Side-chain replacements in a minibinder against an Acinetobacter transposase-family protein

The target was a transposase IS204/IS1001/IS1096/IS1165 zinc-finger domain-containing protein, or possibly one domain of it, from the Acinetobacter calcoaceticus/baumannii complex. Its site comprised a helical surface, neighbouring strands and their connecting loops.

Target sequence: MTDILDLSNWTVLDAKHGDELIIEAEYTRYPDACPKCNSSIYKHGTKTVAYRDAPVRGKPVVIHAILRRFRCRDCRFTFTQPTNAMHPEMRMTWRCVEHIQDYCLRDTFVNVGHYIGCDDKTIRTIANNYIECLNKAYKPDLEGWIGIDETTIDVNRTGFVGDHFS

Starting binder, 77 residues: GPHMKIKLKGEAGLIIKPQLFEAIKAAKEGDEKKYEELKEKVKNTIRNDKDLDDDTKEFRIKAFEIIFNVIKAQANQ

Folding the sequences together gives this model.
């Protein structure tokens, strides 16, 4: 429960502390069958993919994920083991995406990019997609509240419908 | 559940906060003209914020448009 990565079904193999926190990890769940034809599969190589993760104590975090590849015995389809916690298109964890979505409301795209370790164009893309999703999900007839203090505005999102933002 | 938290720092925050309180009051009183004026004033404060680049300004304006929609919805039962 308390490893540095804190992601279900991931095993930390190494962690290097420096200007960035670099975590080498592998996913522990293997597929049972071919996703196309449901026939038996066998191991067919590995690949390493770099994923950005949410910063830890001000340091950018990158996960070097060691992933297993498989091939179908019958249809010869090759694929990489499915994983959890990773955005399907961005090379980052979902919690990194959620961190970006939250912090862009409180800092500039450039500064958030520095904290994550990615360029501000990537931050802009995530933020703009997020606000479009929020705009589509907004329902004015739902109960909500707005909190305003000296440094923040806090909007209760019960007025937003839909529990998946990407 | 999910919520949106926007930081009101610096000179822009000092200007925007009272504009939001006035907008909440205007919405509760049904003063549509005042509500729209305050919405535009907040957007202009963001446009004029020297600490933000253009892309961040555009994003913040969209976020505040959502906030104003929530203000109006909650004021009108």
């Amino acid at each position: 429960m308390t490893d540095i990565l804190d992601l279900s079904n991931w095993t930390v193999l190494d962690a290097k502390h420096g200007d960035e926190l670099i975590i080498e990890a592998e996913y522990t769940r293997y597929p049972d069958a071919c996703p196309k034809c449901n026939s038996s599969i066998y191991k067919h190589g590995t690949k390493t993919v770099a994923y950005r993760d949410a910063p830890v104590r001000g340091k950018p975090v990158v996960i070097h994920a060691i992933l297993r590849r498989f091939r179908c015995r019958d249809c010869r389809f090759t694929f990489t083991q499915p994983t959890n916690a990773m955005h399907p298109e961005m090379r980052m964890t979902w919690r990194c995406v959620e961190h970006i979505q939250d912090y862009c409301l409180r800092d500039t795209f450039v500064n958030v990019g520095h904290y994550i370790g990615c360029d501000d164009k990537t931050i802009r893309t995530i933020a703009n997609n997020y606000i479009e999703c929020l705009n589509k999900a907004y329902k004015p007839d739902l109960e909500g509240w707005i909190g305003i203090d000296e440094t923040t505005i806090d909007v209760n999102r019960t007025g937003f419908v839909g529990d998946h933002f990407s | 559940g999910p919520h949106m938290k926007i930081k009101l720092k610096g000179e822009a925050g000092l200007i925007i906060k009272p504009q939001l309180f006035e907008a909440i009051k205007a919405a509760k009183e049904g003063d549509e003209k005042k509500y729209e004026e305050l919405k535009e004033k907040v957007k202009n404060t963001i446009r004029n914020d020297k600490d933000l680049d253009d892309d961040t300004k555009e994003f913040r304006i969209k976020a505040f448009e959502i906030i104003f929609n929530v203000i109006k919805a909650q004021a009108n039962q």

Initially, the binder's first strand paired with the target backbone at Ile153 and Val155, its first helix covered target Ile148, and its third helix spanned the target's helices and strands. All structures and binding outcomes reported here were computed, and none was measured experimentally. Each round modified the running best and was compared with it.

1. His3→Trp/Ala73→Trp was a predicted loss for binding. Binder His3, on the first strand, had rested against target Asp154, and Ala73, late in the third helix, against target Pro140. Two bulky indoles may have been hard to accommodate, but the variant could not be placed reliably, and neither replacement was tested alone.

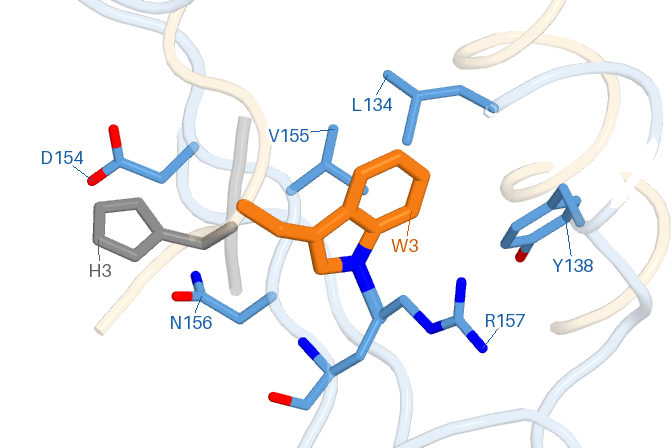
His3→Trp near target Asp154, Val155 and Asn156, with the old side chain gray, the new one orange and target residues blue. Here and below, any dashes link polar atoms that lie close in one sampled model; the text counts only contacts that most of the models share.

2. With Asp55→Arg, the binder was expected to bind less well. Asp55, in the third helix, had touched target Phe109 and formed a salt bridge with target Arg124. No dependable pose emerged, but reversing the charge plausibly turned that attraction into repulsion.

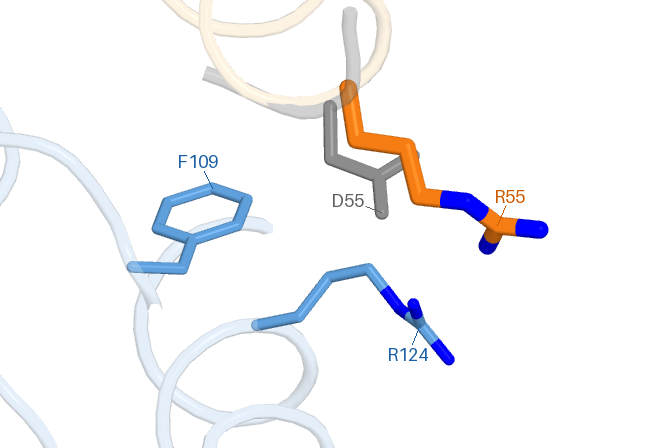
Asp55→Arg beside target Phe109 and Arg124.

3. Lys62→Leu left predicted binding about the same and was not kept. Both side chains reached from the third helix to target Ile131, while binder Lys17 and Ile66 lost contact with target Glu150 and Phe160, respectively. Greater hydrophobicity alone apparently offered little here.

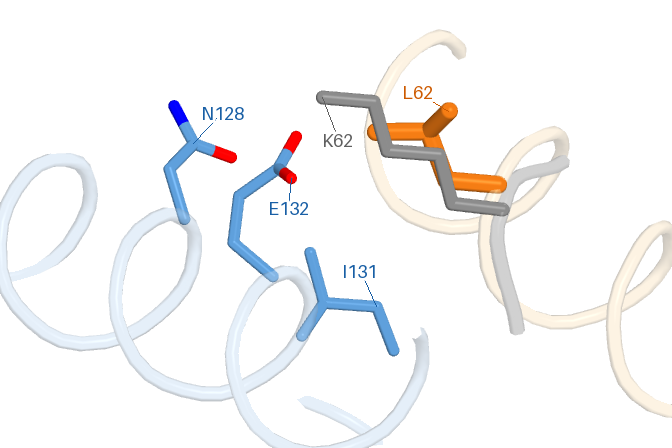
Lys62→Leu with target Asn128, Ile131 and Glu132.

4. Arg60→Met/Gln74→Met ranked as a large loss for modelled binding. From the third helix, Arg60 had hydrogen-bonded to the target backbone at Cys104 and Asp107, and Gln74 at Gly144. Methionine's side chain cannot donate such bonds, a possible explanation, although the variant's placement was uncertain and the two effects could not be separated.

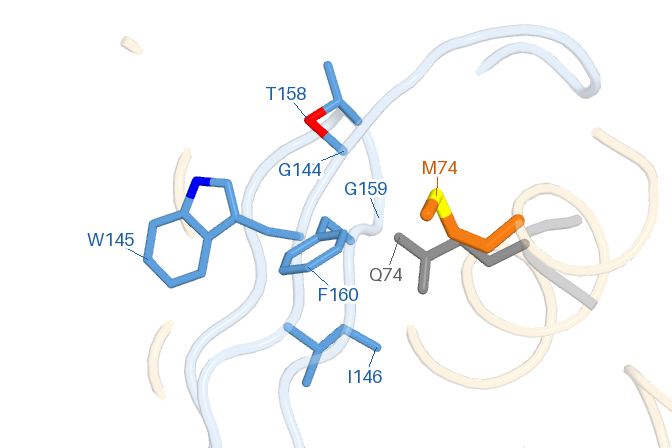
Gln74→Met near target Gly144, Trp145 and Ile146.

5. Lys5→Phe made predicted binding weaker. On the binder's strand, Lys5 had lain against target Thr152 and Asp154. This polar, acidic patch probably suited a flexible cation better than a phenyl ring, though there was no trustworthy model of the new contacts.

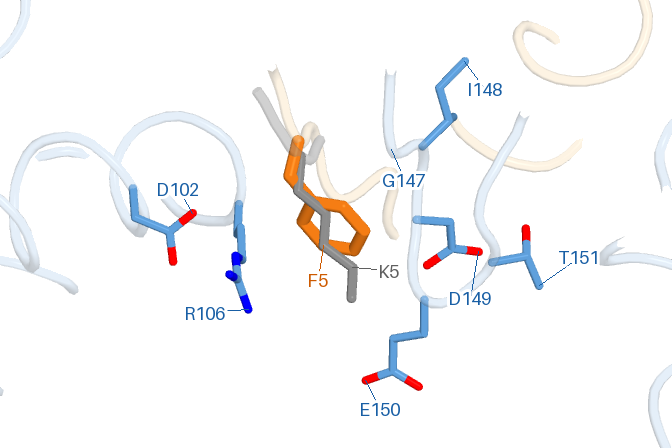
Lys5→Phe with target residues including Asp149, Glu150 and Thr151.

6. Val70→Met/Ile71→Met was roughly neutral for computed binding, so the starting design remained the running best. In the third helix, Met70 retained target Tyr138, Ile146 and Val155, and Met71 retained target Ile146. The longer chains found no new partners, while binder Asn69 and Gln74 lost their packing against target Tyr138 and Trp145, respectively.

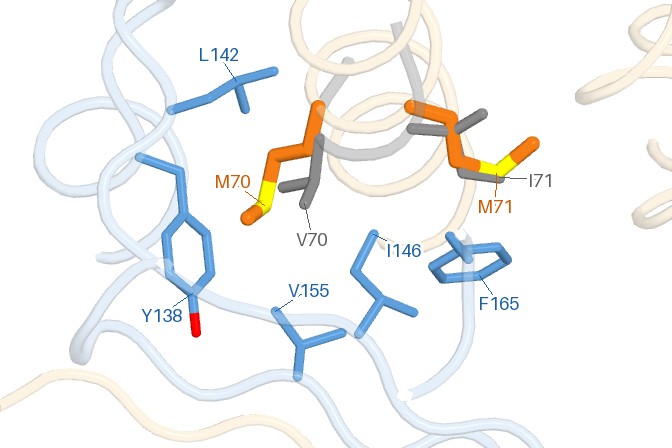
Val70→Met/Ile71→Met near target Tyr138, Ile146 and Val155.

7. Lys62→Phe/Val70→Ile was a predicted gain for binding and became the running best. Whereas Lys62 had touched only target Ile131, Phe62 also met Cys104, Leu105, Phe109, Ala127 and Tyr130, a largely hydrophobic pocket well suited to an aromatic ring. Ile70 lay against target Leu142, Gly144 and Ile146. The binder shifted, bringing its Glu58 against target Phe109 and breaking the backbone bond between its Lys7 and target Leu105. Pocket filling was a plausible cause, but neither replacement was isolated.

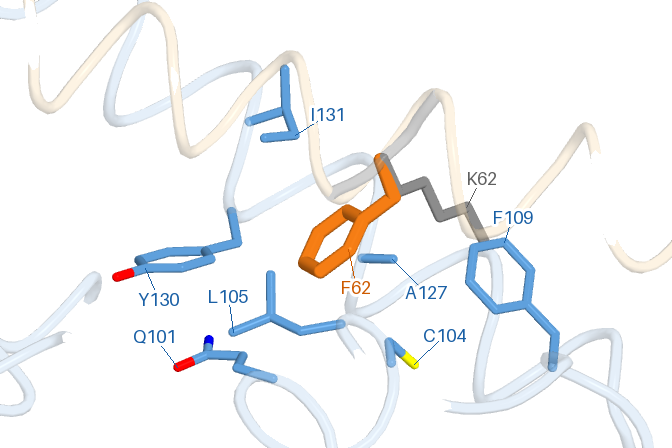
Lys62→Phe among target Leu105, Phe109, Tyr130 and Ile131, with the old binder superimposed on the new pose.

8. With His3→Ser/Phe62→Lys, the binder was predicted to bind worse. The pose moved again, and Lys62 kept only target Ile131 of the ring's partners. His3 had by then rested on target Trp145, whereas Ser3 met target Asn156. The result was consistent with a benefit from the ring, although the serine may also have contributed.

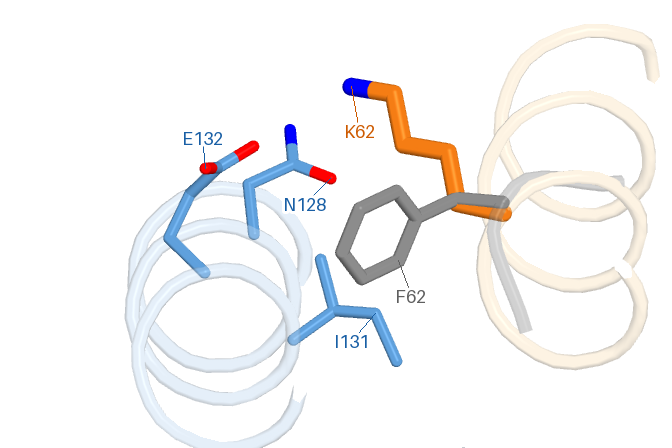
Phe62→Lys near target Asn128, Ile131 and Glu132, with the old binder overlaid on the new pose.

9. Met4→Gly/Asn69→Phe made modelled binding stronger, and both replacements were carried forward. Gly4 gave up methionine's packing against target Leu105, Arg106 and Val155 but preserved the strand's backbone bond to Val155. In the third helix, Phe69 stayed against target Leu134 and exchanged a hydrogen bond to Asn135 for packing. Either a less crowded strand or broader nonpolar contact from the helix could have helped.

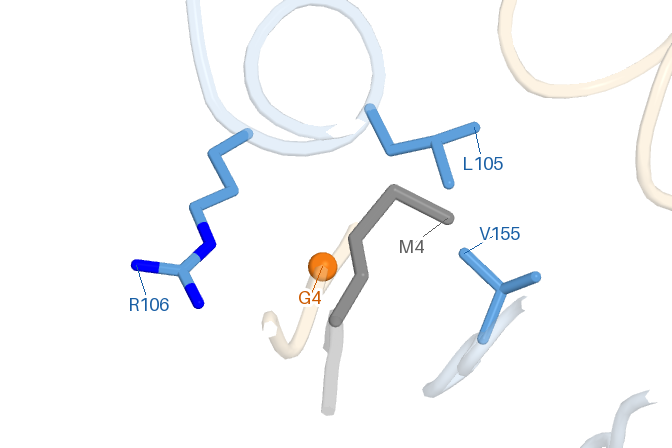
Met4→Gly beside target Leu105, Arg106 and Val155.

10. Lys5→Trp/Phe21→Met counted as a loss for predicted binding. Trp5 kept target Thr152 and Asp154, adding contact with Ile153 and a hydrogen bond from its backbone to Asp154. In the first helix, however, Met21 only grazed target Ile148, which Phe21 had covered. Poorer packing there, or removal of the positive charge near target Asp154, may have outweighed the additions.

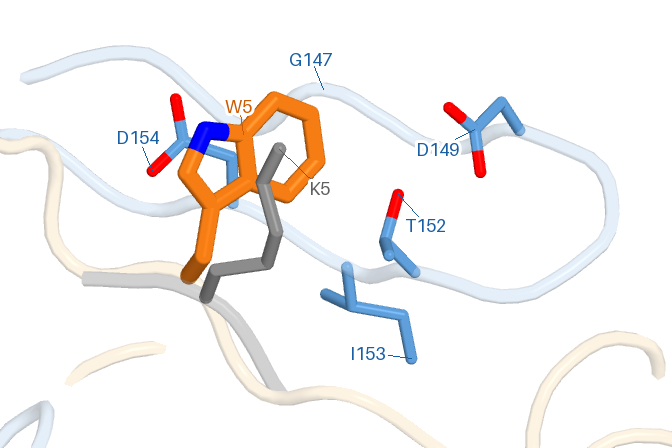
Lys5→Trp with target Thr152, Ile153 and Asp154.

11. With Gly4→Ile, the binder was expected to bind far worse. Ile4 contacted target Leu105 and Ile146, and its backbone bonded to target Trp145 and Gly147 in place of Val155. Binder Lys17 also lost its hydrogen bonds to the target backbone at Asp149 and Glu150. The branched side chain appeared to disturb the strand pairing.

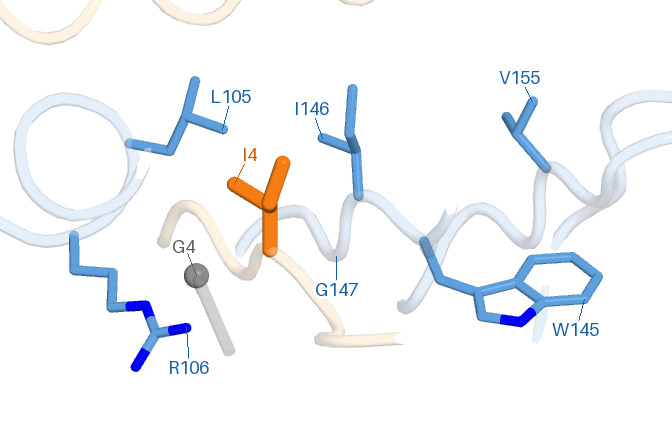
Gly4→Ile among target Leu105, Trp145, Ile146, Gly147 and Val155.

12. Phe59→Tyr made predicted binding stronger and entered the running best. This third-helix ring still lay along target Leu105 through Thr108, but exchanged contact with Cys104 for Phe109. A hydroxyl may have suited this partly polar stretch, although no new hydrogen bond appeared to account for the gain.

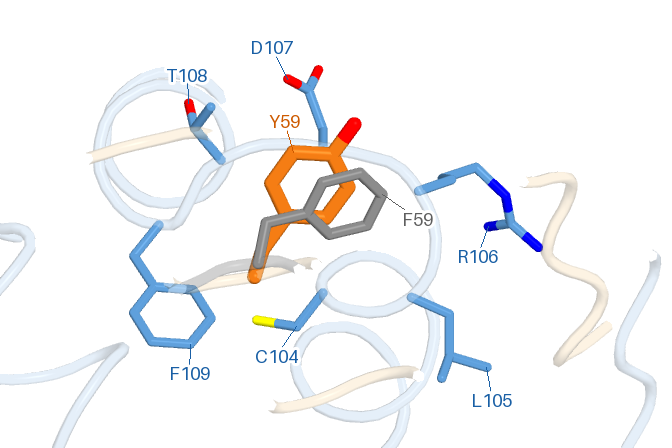
Phe59→Tyr alongside target Cys104 through Phe109.

13. Gly4→Ile, now made alongside Tyr59, was a predicted loss for binding. This time Ile4 kept the backbone bond to target Val155 and nestled against Leu105 and Val155. Binder Phe69 gained target Leu142, while binder Ile67 lost target Ile146. Bulk at this position may therefore have altered the seating of the third helix even with the pairing intact.

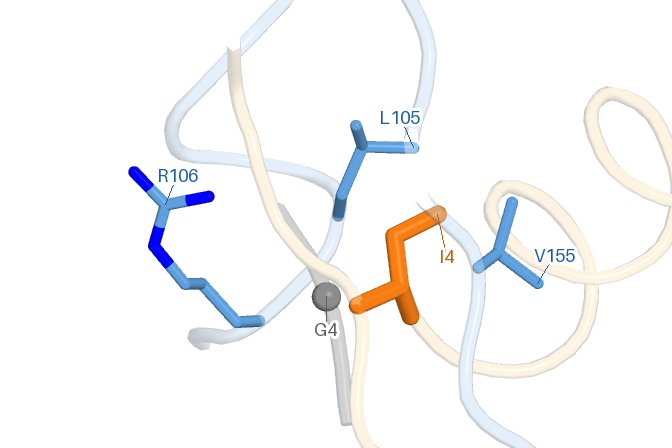
Gly4→Ile beside target Leu105, Arg106 and Val155.

14. With Leu20→Phe/Tyr59→Thr, the binder was predicted to bind much more weakly. Leu20, in the first helix, had contacted target Ile148 and Ile153, and Tyr59 had covered target Leu105 through Phe109. Phenylalanine may have crowded the first patch, or threonine underfilled the second, but the modelled complex was too uncertain to tell.

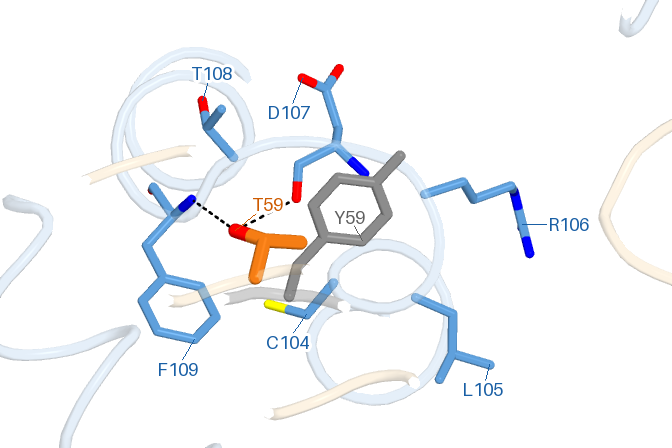
Tyr59→Thr alongside target Cys104 through Phe109.

15. Ile67→Val made essentially no difference to computed binding and was not retained. Val67, in the third helix, still reached target Ile146 and Val155, suggesting that isoleucine's extra carbon was dispensable.

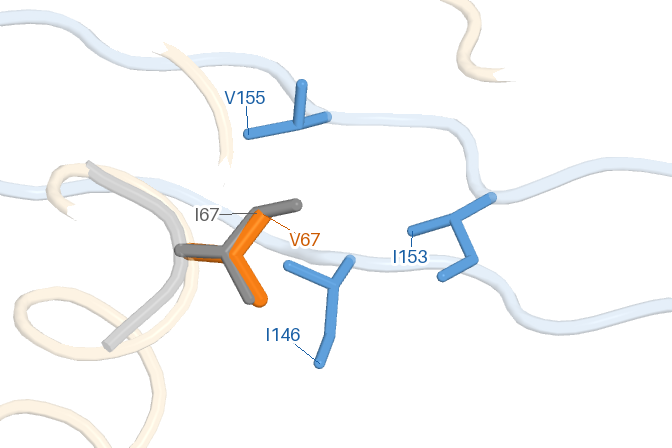
Ile67→Val near target Ile146, Ile153 and Val155.

The best design overall came from round 12 and carried Met4→Gly/Phe59→Tyr/Lys62→Phe/Asn69→Phe/Val70→Ile. Its predicted binding was far better than that of the starting design, and its interface was modelled with confidence.

Final binder: GPHGKIKLKGEAGLIIKPQLFEAIKAAKEGDEKKYEELKEKVKNTIRNDKDLDDDTKEYRIFAFEIIFFIIKAQANQ

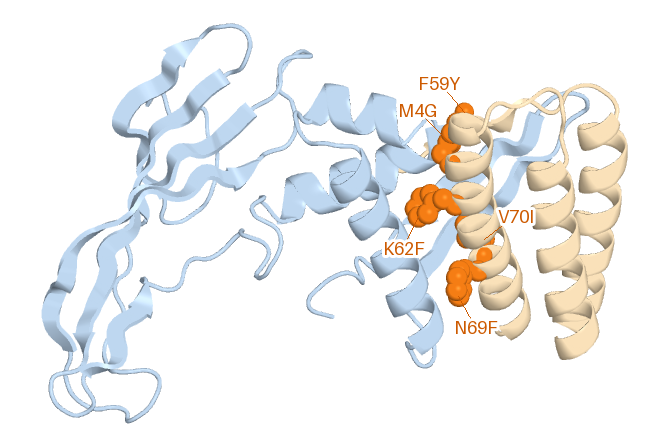
The final complex, with the target pale blue, the binder pale orange and side chains that differ from the start shown as orange spheres.

On the target's helical surface, the predictions favored aromatic side chains from the binder's third helix: Phe62 in the pocket around target Leu105, Phe109 and Tyr130, Tyr59 along the adjoining loop, and Phe69 against target Leu134 and Asn135. Only the tyrosine's benefit was isolated. The best design also placed an acidic residue, Glu58, opposite target Arg124.

Along the target's strands, the predictions favored backbone pairing of binder Gly4, Ile6 and Leu8 with target Val155, Ile153 and Thr151, with binder Lys5 beside target Asp154. Binder Lys17 and Gln74 supplied hydrogen bonds to the target backbone, while hydrophobic Leu20 and Phe21 covered target Ile148. Binder positions 67, 70 and 71, around target Ile146, tolerated the nonpolar alternatives tried.

The predictions disfavored isoleucine at binder position 4, an aromatic ring at 5 and arginine at 55. On the less specific evidence of paired replacements, they also argued against tryptophans at 3 and 73, methionines at 60 and 74, a larger residue at 20, and removal of the rings at 21, 59 or 62.